# Substitutions in a minibinder against a Mannheimia thioesterase putative domain-containing protein

Target, a thioesterase putative domain-containing protein from Mannheimia: MSVFDKNDLTNQFEQAVKSPESELNTLQEWLYQQIPAIALLDVRLEQADLQAVRLRANFAKNCNHHNTMFGGSIALIATACGWVSAFVQSNYNVHIVIKQSEIDYILPVTTDLVALCQPVSVEQIKKCQKMLQRFGKGSLNIECRLLSNNQLSAHWRGEFVIYSGKG

Starting minibinder: GLEDFDESDQEFVKKQMRILAKYVGYDKTMAKANSDEKNPEKLLNSLRYVMEKVFEKSPTLFPLLSTLDEFVAKALGEN

This is the structural model for those sequences.
Amino acid sequence: MSVFDKNDLTNQFEQAVKSPESELNTLQEWLYQQIPAIALLDVRLEQADLQAVRLRANFAKNCNHHNTMFGGSIALIATACGWVSAFVQSNYNVHIVIKQSEIDYILPVTTDLVALCQPVSVEQIKKCQKMLQRFGKGSLNIECRLLSNNQLSAHWRGEFVIYSGKG
Amino acid sequence: GLEDFDESDQEFVKKQMRILAKYVGYDKTMAKANSDEKNPEKLLNSLRYVMEKVFEKSPTLFPLLSTLDEFVAKALGEN
Repeated sequence: MSVFDKNDLTNQFEQAVKSPESELNTLQEWLYQQIPAIALLDVRLEQADLQAVRLRANFAKNCNHHNTMFGGSIALIATACGWVSAFVQSNYNVHIVIKQSEIDYILPVTTDLVALCQPVSVEQIKKCQKMLQRFGKGSLNIECRLLSNNQLSAHWRGEFVIYSGKG
Repeated sequence: GLEDFDESDQEFVKKQMRILAKYVGYDKTMAKANSDEKNPEKLLNSLRYVMEKVFEKSPTLFPLLSTLDEFVAKALGEN
């Protein structure tokens, strides 16, 4: 969302509140602005709440000449899913940077890819919130499962650092 | 600041109030009373209250609520 336009914002609210799908699309369009690469890869947000974050990536648009999904795309999709998971679980804090990540490629990806992050433990959330409140920064260790044809095809994990929203 | 809050701003805020109050099921009587408010500060604070309820119901609307709050904060002179 660029320069403020009263009519544009009004129209966006009117569309967004029509259905749960419209609400999710609002977040997806914003996410495309934050991470333009996932828009290029046609990555779609299917769920983003405290129960799960799930992204879907179209195989045809991410396929290499070996008819499998490019490993860099898999890592990007996983990282984006992890970022959204940290965003949701930190009560929508935008001040999130990744510190490190790693990915295990298990099976070739030959169909649309589903990236799935489940919530971290309640204890990890409480620790993160306590550290954020006391020291202005906390961390979350997120795992993302990458599924193709309902089979685990890659496993990603990363550490995100979350900062307080001070100016 | 509030000194720059004109009739266009007032109508814009009242329209957001109607859309968002309907979304959260806010009492029609209370929403109408708030939309008839002429005091800019009270009107803006009423909108903020409804925005808070919208966020509680659907945090996925964060991007739009954040943009709207930038307008509200500027109008209230918050920097």

All structures and binding effects described here were computed rather than measured.

## F12L

Phe12, in binder helix 1, lay against target Phe4 and Lys6. With leucine in its place, predicted affinity was much lower, and the starting design remained the running best. Leu12 reached only Lys6, and binder Thr67 also lost contact with Phe4. The broad aromatic ring probably covered Phe4 in a way the smaller side chain could not.

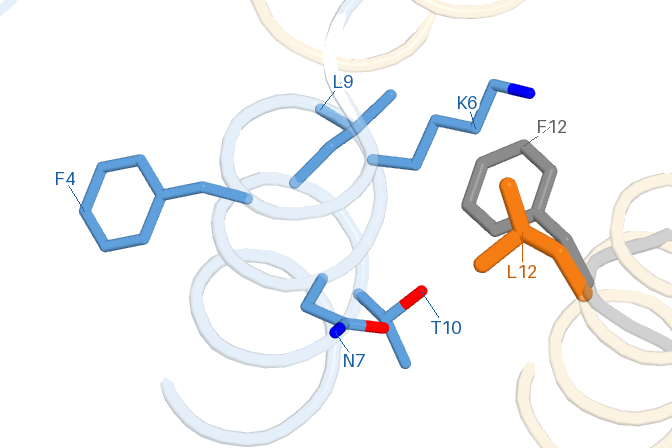
F12L near target Phe4, Lys6 and Leu9, with the old side chain gray, the new one orange and target residues blue. Only one of the repeated predictions is pictured each time, with dashes for its possible hydrogen bonds; only those that persist from model to model count as bonds in the text.

## Y23H

Tyr23, also in helix 1, touched target Val17 and Glu23 and hydrogen-bonded to the latter. The histidine mutant had much higher predicted affinity and became the running best. His23 kept the Val17 contact and the hydrogen bond. Elsewhere, binder Thr60 gained a hydrogen bond to the Glu23 backbone, and binder Leu61 reached target Thr26. A smaller polar ring may have let helix 4 settle more closely against the target.

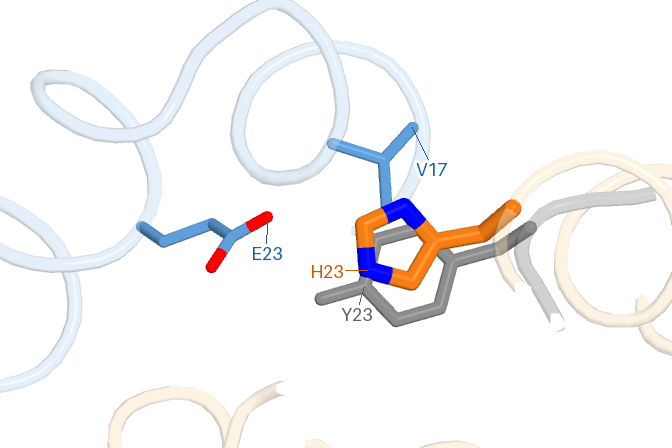
Y23H beside target Val17 and Glu23.

## L64Q

Leu64, in binder helix 4, sat among target Leu9, Gln12, Phe13 and Thr26. Glutamine lowered predicted affinity sharply and was not kept. The mutant could not be placed reliably on the target, so its contacts were unknown. A polar amide was probably a poor match for the nonpolar surfaces of Leu9 and Phe13.

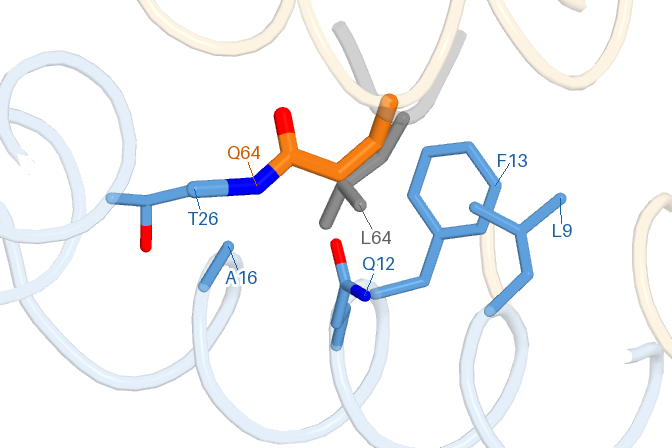
L64Q among target Leu9, Gln12, Phe13 and Thr26.

## N79Q

Asn79, at the binder's C terminus, made no lasting contact with the target. Predicted affinity was essentially unchanged with glutamine, and the running best kept asparagine. Gln79 likewise stayed clear of the interface, where its extra methylene presumably mattered little.

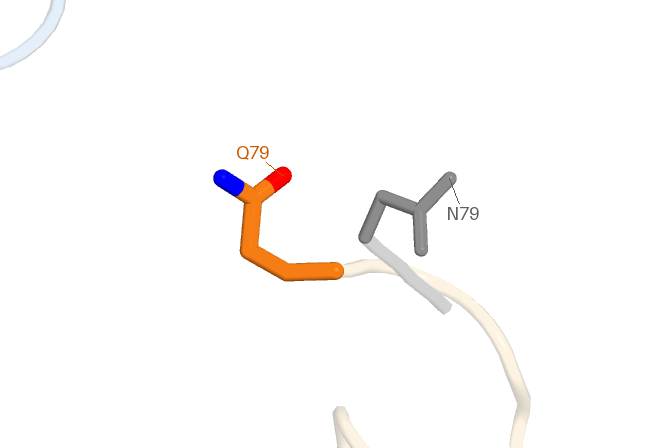
N79Q, with no target residue near enough to be drawn.

## L64F

This substitution put phenylalanine in place of Leu64, the neighbor of target Leu9, Gln12, Phe13 and Thr26. Predicted affinity was far lower, and leucine stayed. Again, no dependable binding arrangement emerged. Because phenylalanine is also hydrophobic, the site appeared to select for shape as well, with a rigid ring fitting less readily than a branched aliphatic chain.

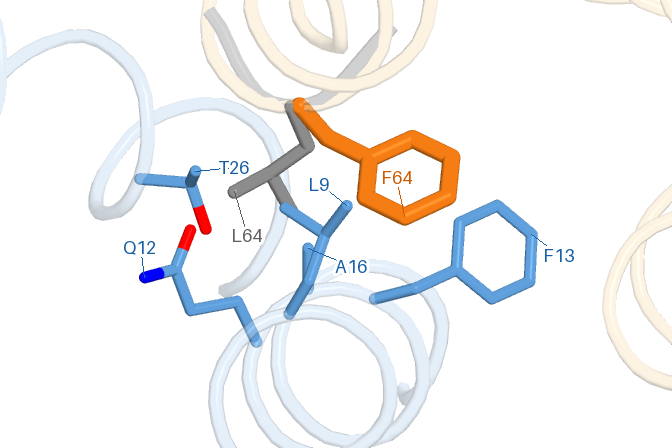
L64F with target Leu9, Gln12, Phe13, Ala16 and Thr26.

## L68E

Leu68, one turn further along helix 4, rested against target Leu9 and Phe13. The glutamate mutant had far lower predicted affinity and was discarded. Its position on the target was uncertain. Holding the original arrangement would probably have meant stripping water from a carboxylate and pressing it against nonpolar side chains.

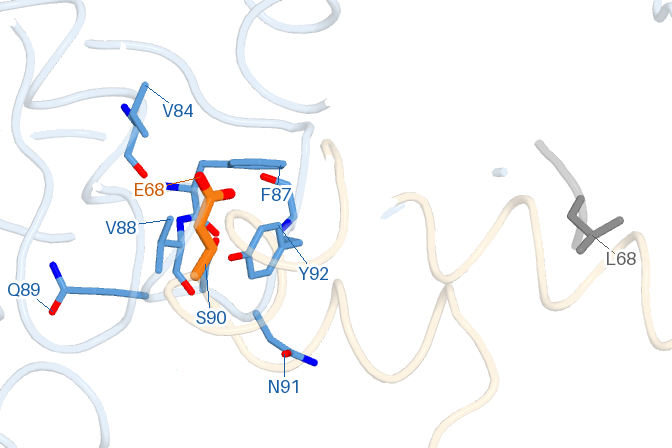
The L68E mutant overlaid on the earlier design's pose, with target Val84, Phe87, Val88 and Tyr92 among the residues drawn.

## P63Y

Pro63, early in helix 4, contacted target Leu27 and Trp30. Tyrosine gave much lower predicted affinity, leaving the running best unchanged. Tyr63 touched Trp30 but not Leu27, and binder Thr60 lost a contact with target Leu24. The compact proline ring probably fitted against Leu27 and Trp30 together, and it may also have held the start of the helix in shape.

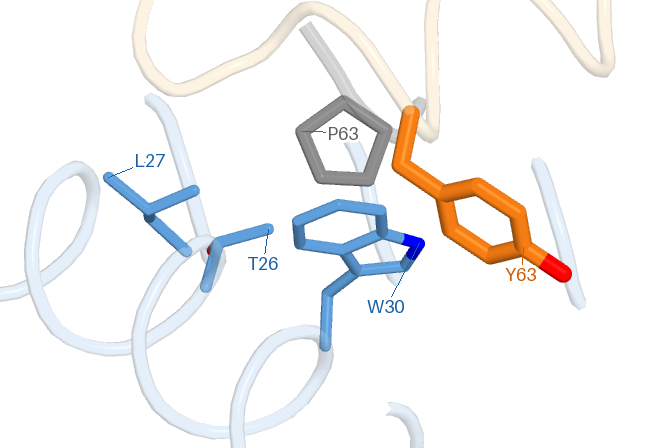
P63Y near target Thr26, Leu27 and Trp30.

## I19T

In the running best, Ile19 of helix 1 lay against target Phe13 and Glu14. Replacing it with threonine left predicted affinity about level, and isoleucine was retained. Thr19 only grazed Phe13, Glu14 and Val17. Close hydrophobic packing here seemed dispensable, at least with a small polar replacement.

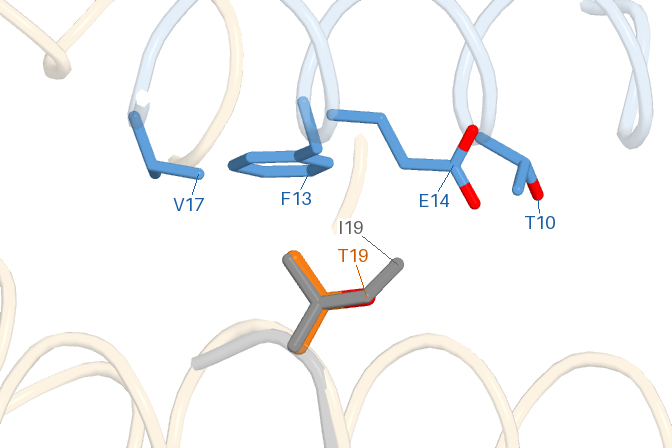
I19T facing target Thr10, Phe13, Glu14 and Val17.

## H23F

Binder His23 touched target Val17 and hydrogen-bonded to target Glu23. Predicted affinity fell steeply with phenylalanine, so histidine stayed. Phe23 contacted both target residues but had no group able to form the hydrogen bond. Together with the earlier tyrosine result, this suggested that the position favored a hydrogen-bond donor, preferably on a compact ring.

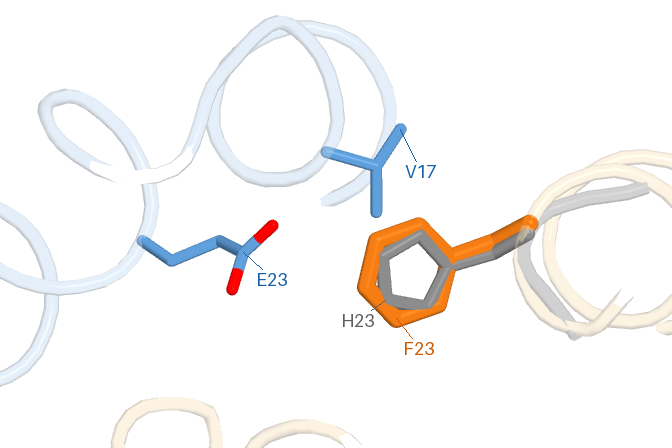
H23F beside target Val17 and Glu23.

## T60A

Thr60, near the start of helix 4, touched target Leu24 and Leu27 and hydrogen-bonded to the backbone of target Glu23. Alanine gave higher predicted affinity, and this mutant, which also carried Y23H, became the running best. Ala60 lay against Glu23 and Leu27 without the hydrogen bond, while binder Leu61 exchanged target Thr26 for Ala16. Removing a β-branched side chain, which helices tend to disfavor, may have eased the local fit enough to outweigh the lost bond.

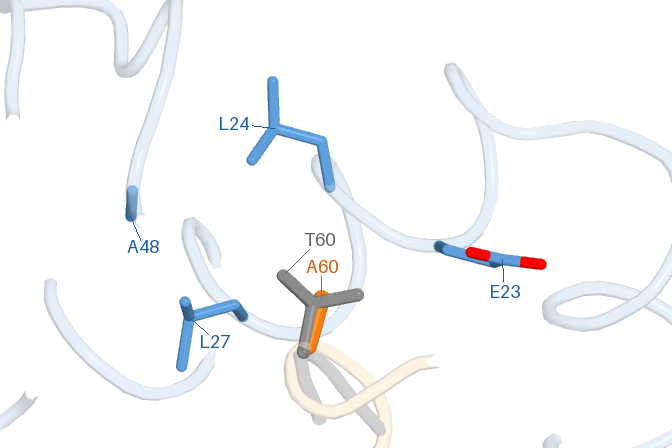
T60A near target Glu23, Leu24, Leu27 and Ala48.

## P63R

Arginine was next substituted for Pro63, which still bridged target Leu27 and Trp30. The result was a much lower predicted affinity, and proline was kept. Like tyrosine, Arg63 touched only Trp30. Binder Phe62 picked up Leu27, while binder Leu61 lost target Ala16. The shared pattern suggested that large side chains, aromatic or charged, could not reproduce the close fit of proline.

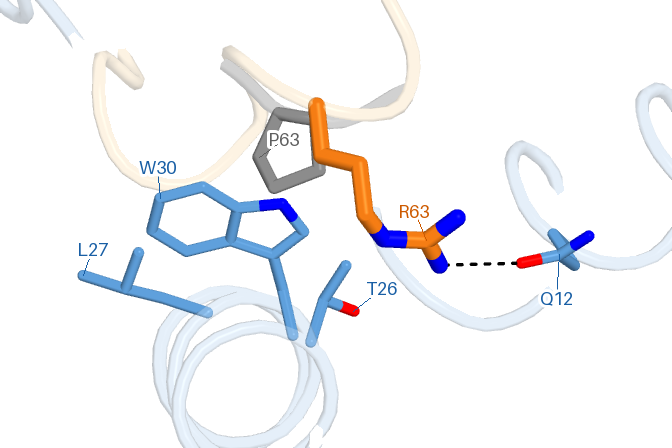
P63R with target Gln12, Thr26, Leu27 and Trp30.

## Q16E

Gln16, in binder helix 1, lay against target Thr10 and hydrogen-bonded to it. Glutamate made no appreciable difference to predicted affinity and was not carried forward. Glu16 preserved both interactions, probably because it is similar in size and can also accept a hydrogen bond. A salt bridge between binder Lys15 and target Glu14 disappeared with no evident net cost.

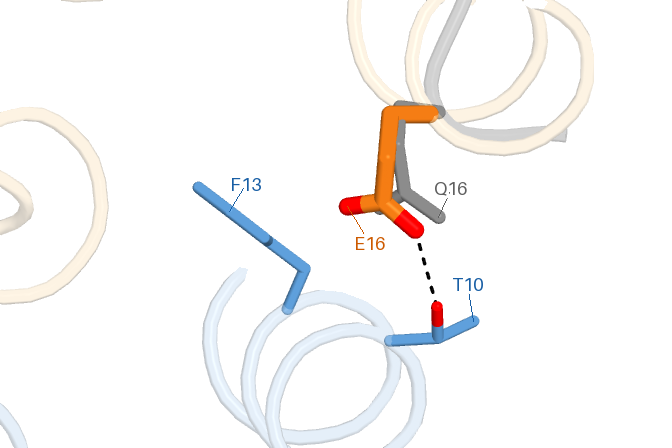
Q16E next to target Thr10 and Phe13.

## I19V

With T60A in place, binder Ile19 contacted target Glu14. Shortening it to valine lowered predicted affinity, and the running best stood. Val19 still touched Glu14, so the contacts did not explain the decline. Loss of bulk alone was an unconvincing reason, since the similarly sized threonine had been tolerated, although that test preceded T60A.

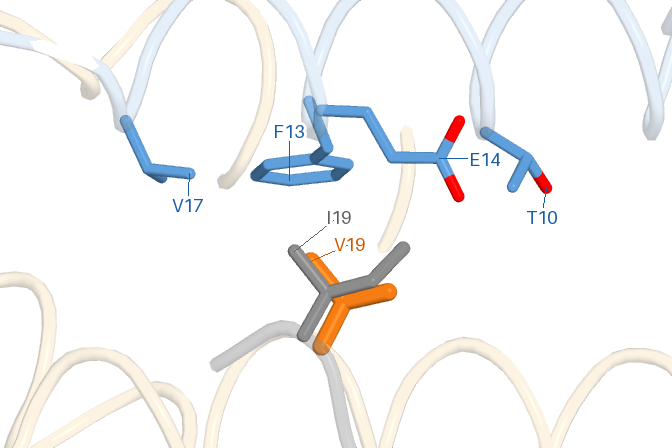
I19V facing target Thr10, Phe13, Glu14 and Val17.

## P63Y

Tyrosine was tested again at Pro63, beside target Leu27 and Trp30, this time in the design carrying Ala60. Predicted affinity was lower, though by a smaller margin than before, and proline remained. Tyr63 again contacted only Trp30. Binder Phe62 gained Leu27, but binder Leu61 and Leu64 lost target Ala16 and Thr26, respectively. The bulky ring appeared to disturb the seating of neighboring helix 4 residues.

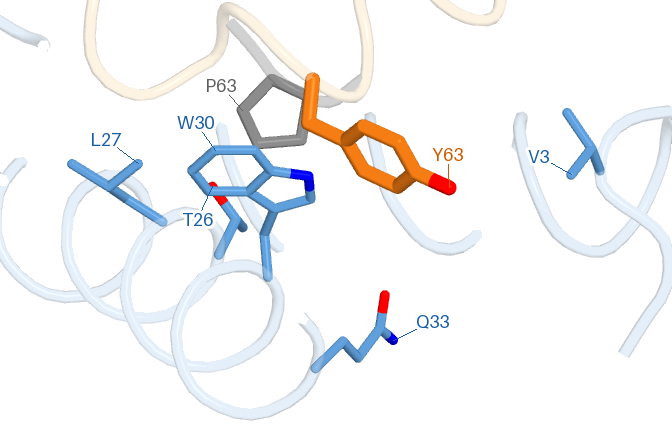
P63Y near target Val3, Thr26, Leu27, Trp30 and Gln33.

## F12Y

This substitution added a hydroxyl to binder Phe12, whose ring met target Phe4 and Lys6. The mutant had lower predicted affinity and was set aside. Tyr12 kept only Lys6. The hydrogen bond from binder Ser8 to Lys6 was lost, as was the salt bridge from binder Lys15 to target Glu14. Both leucine and tyrosine had now given up Phe4, suggesting that this contact depended on an unsubstituted phenyl ring.

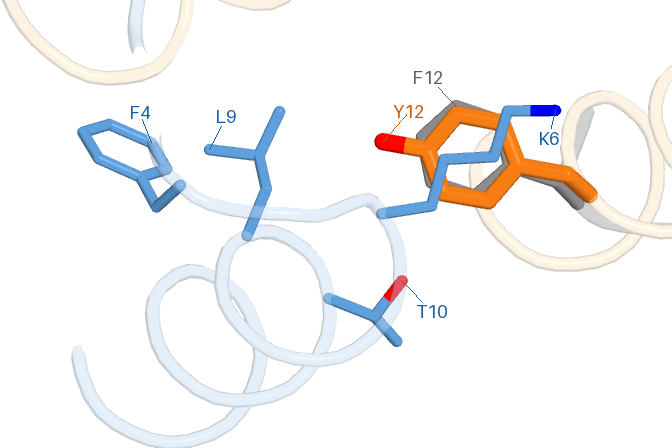
F12Y near target Phe4, Lys6, Leu9 and Thr10.

## A60Q

Binder Ala60 touched target Glu23 and Leu27. With glutamine, predicted affinity was about the same, and the running best kept alanine. Gln60 contacted Glu23, Leu24 and Leu27 and hydrogen-bonded to the backbones of target Leu24 and Ala48, while binder Phe55 gained target Asn91. The cost of ordering and desolvating a flexible amide may have offset these additions. The position evidently had room for a longer residue, consistent with branching rather than size having been threonine's drawback.

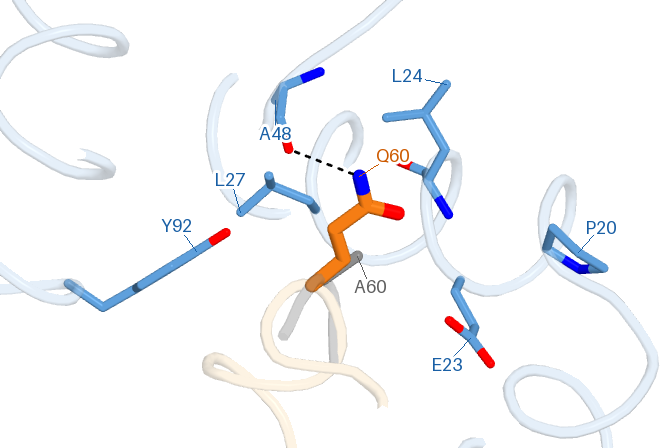
A60Q among target Glu23, Leu24, Leu27 and Ala48.

## L64Y

Tyrosine replaced binder Leu64 in the site lined by target Leu9, Gln12, Phe13 and Thr26. Predicted affinity was lower, and the substitution was not kept. Tyr64 retained only Leu9 and Phe13. Binder Ile19, His23 and Leu61 gained contact with Phe13, while the links from Lys15 and Ile19 to target Glu14, and from Leu61 to target Ala16, were lost. The larger ring probably forced a rearrangement around Phe13. Why tyrosine cost less than phenylalanine was unclear, and the two were tested on different backgrounds.

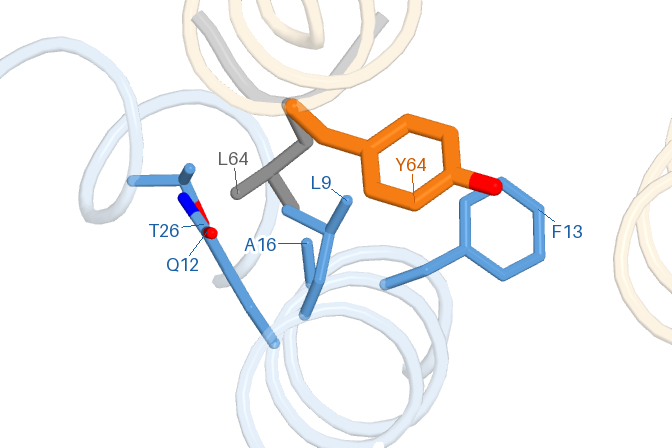
L64Y among target Leu9, Gln12, Phe13, Ala16 and Thr26.

## The Y23H/T60A design

The best design overall carried Y23H and T60A. Its interface was modelled with confidence, and its predicted affinity was much higher than that of the starting minibinder.

Final sequence: GLEDFDESDQEFVKKQMRILAKHVGYDKTMAKANSDEKNPEKLLNSLRYVMEKVFEKSPALFPLLSTLDEFVAKALGEN

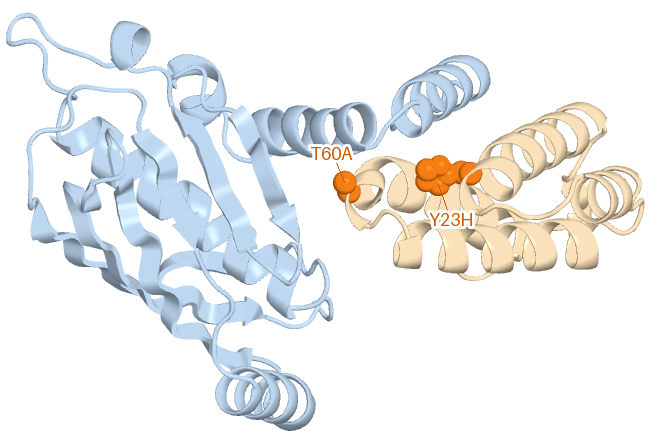
The whole final complex, with the target pale blue, the binder pale orange and the side chains that differ from the start shown as orange spheres.

## What the predictions favored against this target

The predictions favored closely fitted nonpolar side chains along binder helix 4: leucine at positions 64 and 68 against target Leu9 and Phe13, and proline at 63 against target Leu27 and Trp30. Binder Phe62 also contacted target Trp30, Phe87, Tyr92 and Val94, but was never varied. Alanine sufficed at position 60, where glutamine did about as well and threonine less well than alanine.

In helix 1, the preferred residues were phenylalanine at position 12, covering target Phe4, and histidine at 23, touching target Val17 and hydrogen-bonding to target Glu23. Position 16 accepted glutamine or glutamate opposite target Thr10, and position 19 tolerated threonine in place of isoleucine, though not valine.

The changes to avoid, by these predictions, were an amide or aromatic ring at 64, a negative charge at 68, bulky residues at 63, leucine or tyrosine at 12, and loss of the hydrogen-bonding group at 23. Additional contacts did not by themselves raise predicted affinity, and both gains came from smaller side chains that appeared to fit the existing interface better.